Student: The target is a DUF3303 domain-containing protein from Streptomyces.

Target sequence: MRMMMKARMDTQMSNQVTKGGAMPNSLKSVMERLKPEAAYFTPEGGRSMILVFDMQDTSQLPSIADPFFQEMGAEVTFEPVMNLDDLQRGLAALK

Starting binder: SLNPLGELSFRVTMTKDGVKEALIYDRDYLHVGYFLIAFFGSKGIEYELVYDEEKRAYKLRRTN

Predicted complex (target, then binder):
């Protein structure tokens, strides 16, 4: 299942872990584990990121989120998404 | 097939301190709610699944 994760980090905690341009350990870990098809970073509402990845097992959601809770005080949202190909397959199935 | 057009199956928002919002629109995904209940229950934060008629979705309600 194609999943979007949005994480909004706590400003003070994220400043501490990015001191001197360091990559947060939670971010390194999730990039290696999930190999997301897309990753975006935005300052909207504080430091935020958006990952798009293939979720094989929904039981993984808490374990994906927890490192961001611990390291960066994050608020984490998960929601299914479609790319254009997914939408086209869905439309083709309605005939 | 029920809704291949990406009708939102669920959306969950959480922090270390609990579930900020959980909306489960598709009953085939109720296990997402049960996983969150188990995860936060291990931290002493208790939830139950309840159906919200207005949103036409299952939600998590804190019980402690």

Tutor: All structures and binding effects here are computed predictions, not laboratory measurements.

Student: With the starting binder as the reference, how does binding shift, if at all, with Lys16 to Trp?

Tutor: It is predicted to shift downward. This loop lysine rests against the target's Phe69, whereas tryptophan cannot be placed reliably, perhaps because it is too bulky.

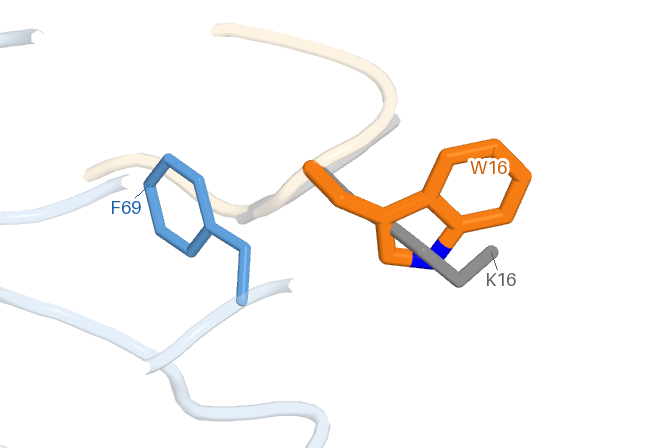
Lys16 to Trp beside target Phe69, with the old side chain gray, the new one orange and target residues blue. In every panel, a dashed line is a polar contact in that particular model; the discussion ignores those that don't recur across predictions.

Student: Does Thr13 to Ile make the binder less effective?

Tutor: No, it is modelled as about equally effective. In the first strand, isoleucine still touches target Glu75 and Thr77 but loses the hydrogen bond to Thr77, which therefore seems dispensable. The reference stays.

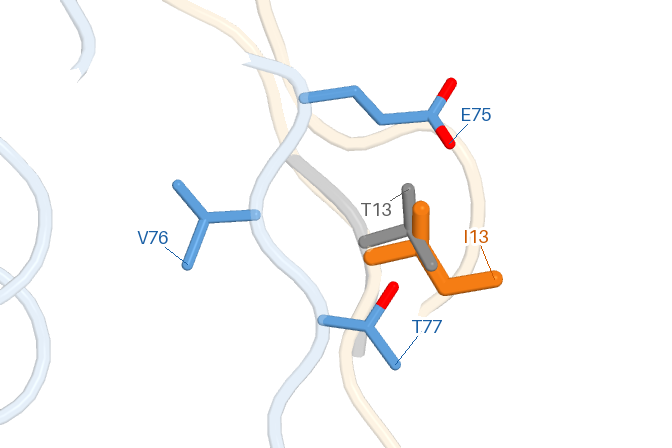
Thr13 to Ile, with target Glu75, Val76 and Thr77.

Student: True or false: Phe10 to Ile weakens binding.

Tutor: False; predicted binding is about the same. This strand phenylalanine meets target Met3, Leu61 and Pro80, and isoleucine reaches only Pro80. The contacts don't explain that tolerance. Phe10 stays.

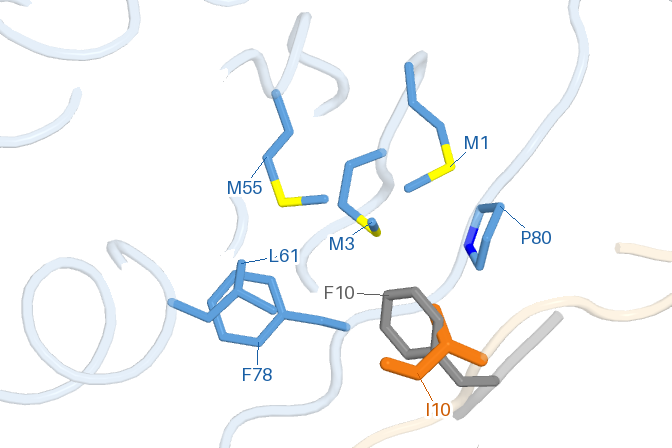
Phe10 to Ile, with target Met3, Leu61 and Pro80.

Student: How does binding shift with Leu8 to Pro plus Phe39 to Tyr?

Tutor: Upward, in the prediction, so this mutant becomes the reference. Loop position 8 touches target Glu79 either way. In the helix, tyrosine keeps the contacts with target Pro62 and Asp66, reaches Phe69 and hydrogen-bonds to Asp66. Its hydroxyl plausibly helps, but neither substitution is tested alone.

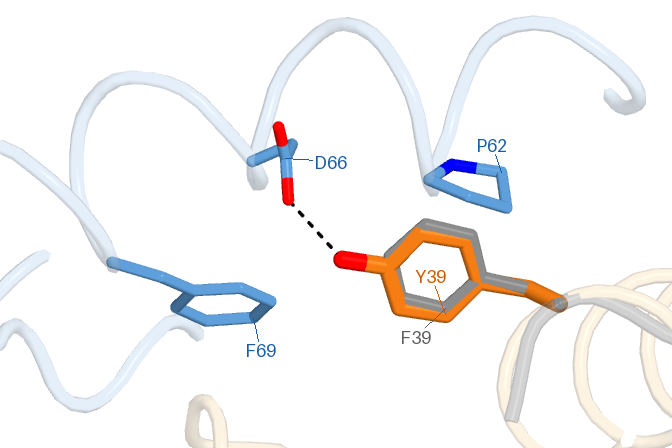
Phe39 to Tyr, with target Pro62, Asp66 and Phe69.

Student: Is the binder less effective with Pro4 to Val and Tyr29 to Trp?

Tutor: No, it is predicted to be similarly effective. Both sit in loops. Valine keeps target Met82, Gly90 and Leu91 but loses Leu87, while tryptophan keeps target Met1 and adds Thr58. Neither is carried forward.

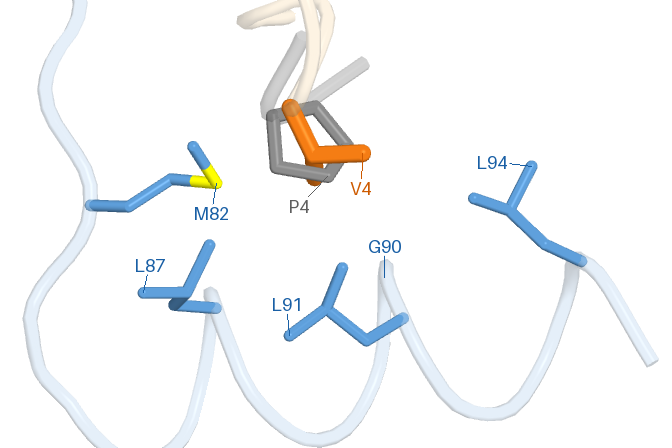
Pro4 to Val, with target Met82, Leu87, Gly90 and Leu91.

Student: True or false: with Arg11 to Gly and Tyr39 to Asn, binding falls below the reference.

Tutor: True, in the model, so both are dropped. Glycine gives up a salt bridge to target Glu79 and may loosen the strand. Asparagine touches only target Pro62, losing Phe69 and the Asp66 hydrogen bond. Either could be responsible.

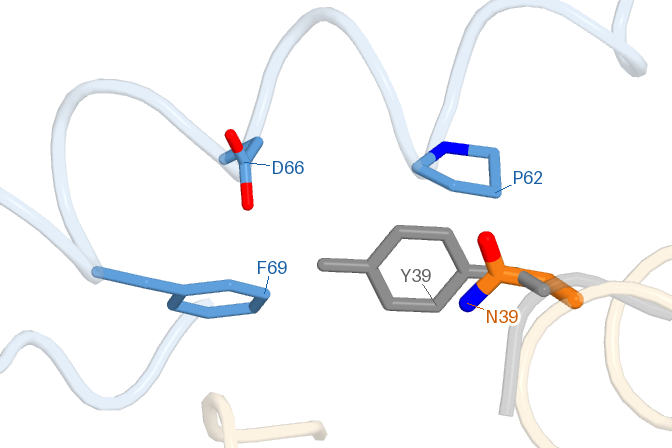
Tyr39 to Asn, with target Pro62, Asp66 and Phe69.

Student: Which way, if any, does Phe35 to Asn move binding?

Tutor: Sharply upward, by prediction, making this the reference. The helix phenylalanine lies against target Thr58 and Ser59, and asparagine only against Ser59. A small polar side chain may suit these hydroxyl-bearing residues better, though the contacts alone don't explain so large a gain.

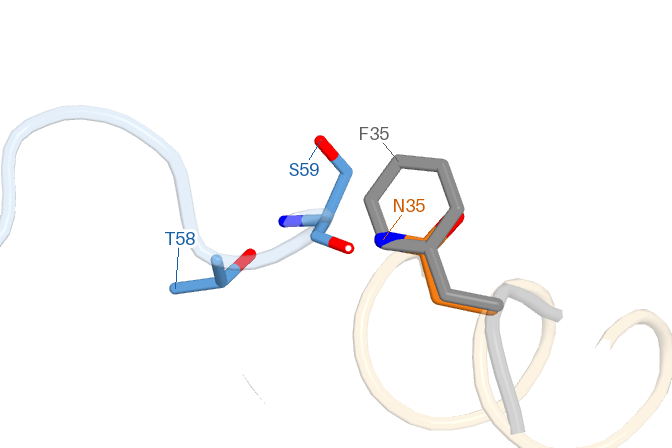
Phe35 to Asn, with target Thr58 and Ser59.

Student: Does Arg11 to Lys render the binder less effective?

Tutor: No, computed binding is about level. Lysine preserves the positive charge and the contact with target Glu79, and also touches Thr77. Arg11 stays.

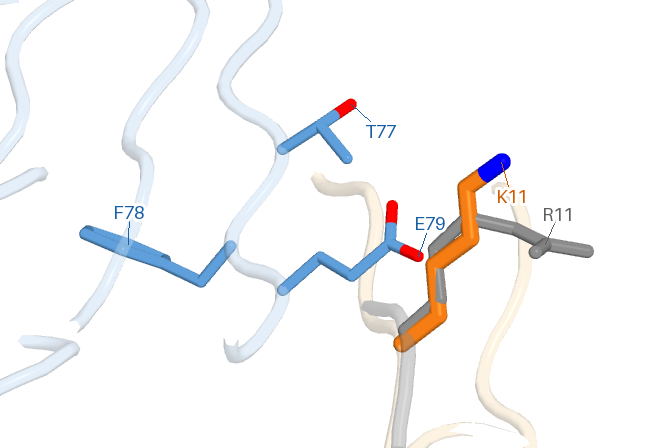
Arg11 to Lys, with target Thr77, Phe78 and Glu79.

Student: True or false: Met14 to Leu binds less well.

Tutor: False; it is expected to bind about as well. Both hydrophobic side chains lie against target Phe69 and Phe78, and the strand's backbone hydrogen bond to target Val76 persists. The reference is unchanged.

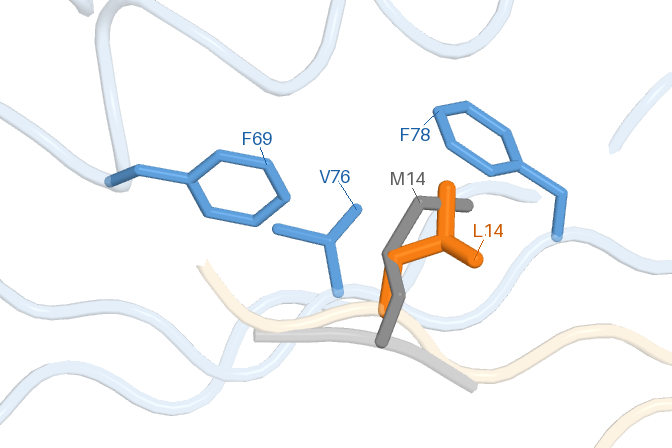
Met14 to Leu, with target Phe69, Val76 and Phe78.

Student: How does binding respond to Phe10 to Leu with Lys16 to His?

Tutor: It is predicted to drop, so neither is kept. In this reference, Phe10 touches target Met3, Thr58, Leu61, Phe78 and Pro80; leucine retains only Pro80. Histidine still meets target Phe69, while the binder's Pro4 and Pro8 lose contacts. Thinner packing may matter, but isoleucine at 10 also loses contacts and is tolerated, so the cause is uncertain.

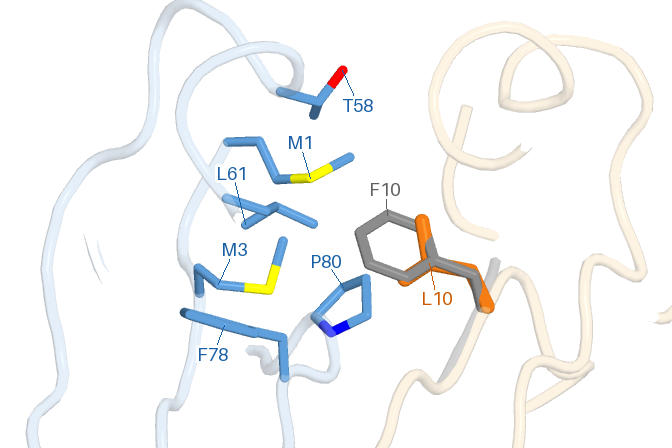
Phe10 to Leu, with target Met3, Leu61, Phe78 and Pro80.

Student: Do Arg11 to Lys and Lys16 to Ala make it less effective?

Tutor: No, about equally effective in the model. Lysine again touches target Thr77 and Glu79, and even alanine reaches target Phe69, suggesting that position 16 needs neither length nor charge. The reference stands.

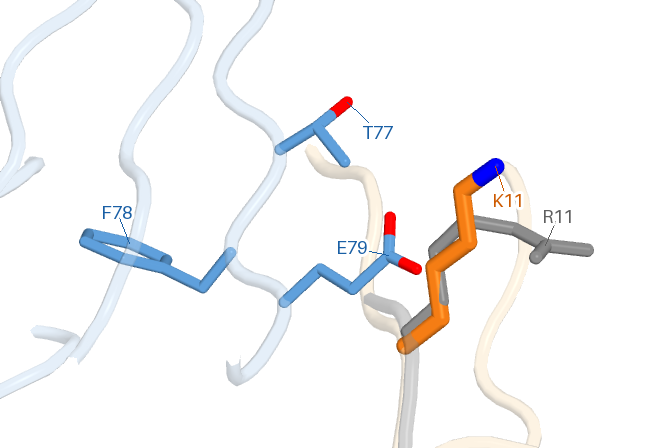
Arg11 to Lys, with target Thr77, Phe78 and Glu79.

Student: True or false: Arg11 to Thr weakens binding.

Tutor: False; predicted binding holds roughly steady. Threonine, well suited to strands, touches and hydrogen-bonds to target Glu79, so a positive charge appears optional here. Arg11 remains.

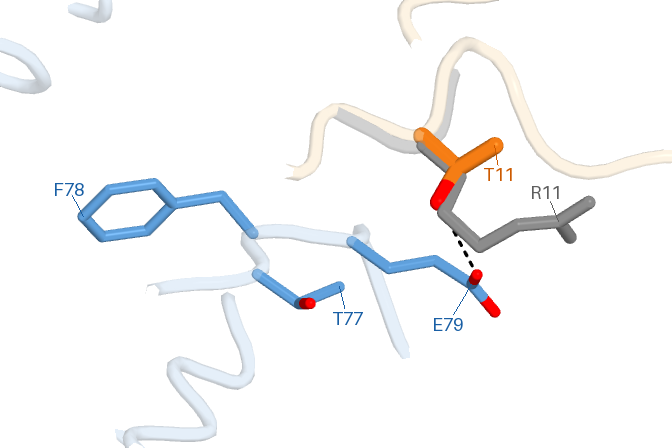
Arg11 to Thr, with target Thr77, Phe78 and Glu79.

Student: Does binding shift with His31 to Asp?

Tutor: It shifts upward in the prediction, and this mutant becomes the reference. Histidine hydrogen-bonds to target Thr58, which aspartate hardly grazes. Along the same binder helix, however, Val32 now reaches target Leu61, and Asn35 hydrogen-bonds to the backbone of Thr58. The helix may settle more favorably, although the binder's Phe10 loses touch with Thr58.

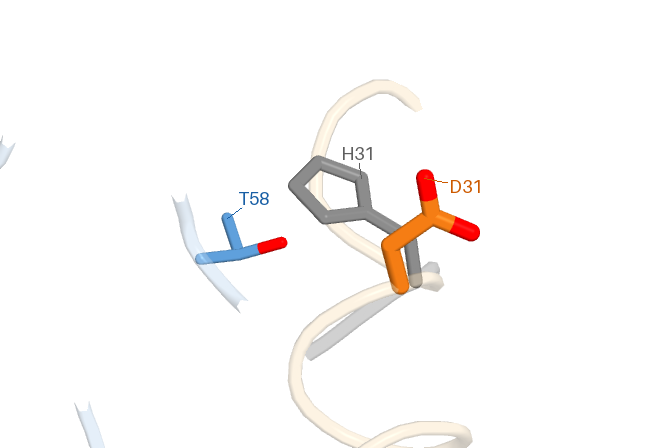
His31 to Asp, with target Thr58.

Student: Is the binder less effective with Phe10 to Tyr and Val12 to Asn?

Tutor: Yes, far less effective by prediction, so both are discarded. Tyrosine keeps target Met3 and Pro80 but loses Leu61 and Phe78. Asparagine keeps the strand's backbone hydrogen bond to target Phe78 but loses valine's packing there. Both bring polar groups to a hydrophobic patch, where shedding water is probably costly.

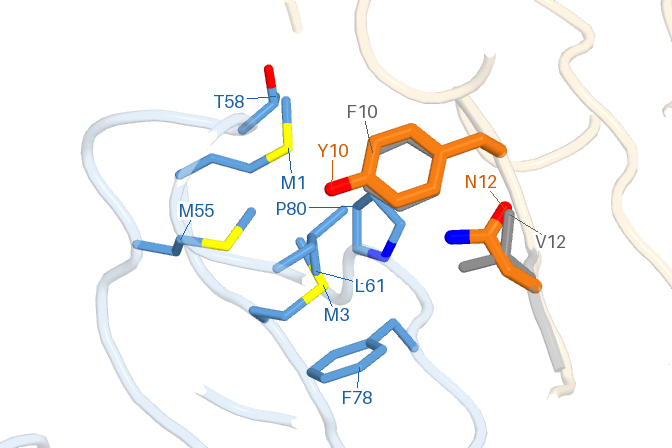
Phe10 to Tyr and Val12 to Asn, with target Met3, Leu61, Phe78 and Pro80.

Student: True or false: Tyr29 to Phe with Val32 to Phe binds less well than the reference.

Tutor: True, as modelled, and the reference stays. Phe29 keeps target Met1 and adds Thr58, while Phe32 still meets target Thr58 and Leu61. Yet the binder's Val12 loses its packing against target Phe78, and Asn35 its bond to the Thr58 backbone. The larger residue at 32 may crowd the interface, though its effect isn't isolated.

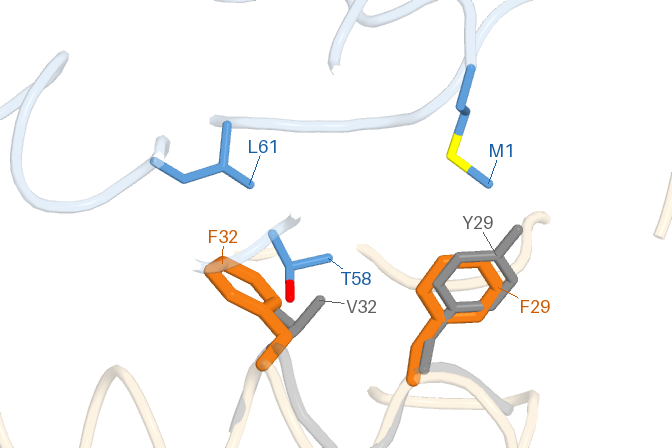
Tyr29 to Phe and Val32 to Phe, with target Met1, Thr58 and Leu61.

Student: How does binding shift with Val12 to Tyr and Asn35 to Leu?

Tutor: Steeply downward, the prediction says, so neither is retained. Tyrosine keeps the backbone bond to target Phe78 but loses the side-chain contact, and the binder's Phe10 loses target Leu61 and Phe78 while gaining Met1. Leucine touches target Ser59 but cannot make asparagine's hydrogen bonds to Thr58. Both disruptions could contribute.

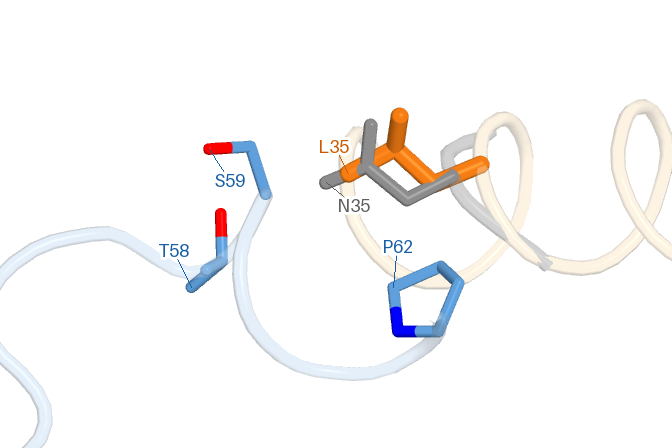
Asn35 to Leu, with target Thr58, Ser59 and Pro62.

Student: Which design comes out best overall?

Tutor: The one carrying Leu8 to Pro, His31 to Asp, Phe35 to Asn and Phe39 to Tyr. It is predicted to bind far better than the start, with a confidently modelled interface.

Final binder: SLNPLGEPSFRVTMTKDGVKEALIYDRDYLDVGYNLIAYFGSKGIEYELVYDEEKRAYKLRRTN

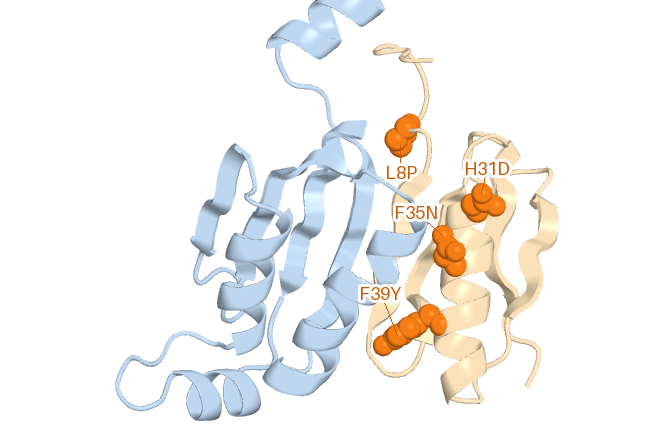
The final complex, with the target pale blue, the binder pale orange and side chains that differ from the start as orange spheres.

Student: So what does this target want from a binder?

Tutor: The predictions favor a strand whose backbone pairs with target Val76 and Phe78, with hydrophobic side chains at binder positions 10, 12 and 14 covering target Leu61, Phe69, Phe78 and Pro80. Isoleucine is tolerated at 10 and leucine at 14, and positions 11 and 13 look permissive. The binder's Pro4 and Leu5 add nonpolar contacts around target Leu91 and Leu94.

On the binder's helix, they favor aspartate at 31 and especially asparagine at 35, beside target Thr58 and Ser59, each supported by a single substitution. Tyrosine at 39, bonding to target Asp66, is favored together with proline at 8.

They argue against tryptophan at binder position 16. Less certainly, since the evidence comes from paired substitutions, they disfavor polar groups at 10 and 12, large rings at 12 and 32, leucine at 35 and a short side chain at 39.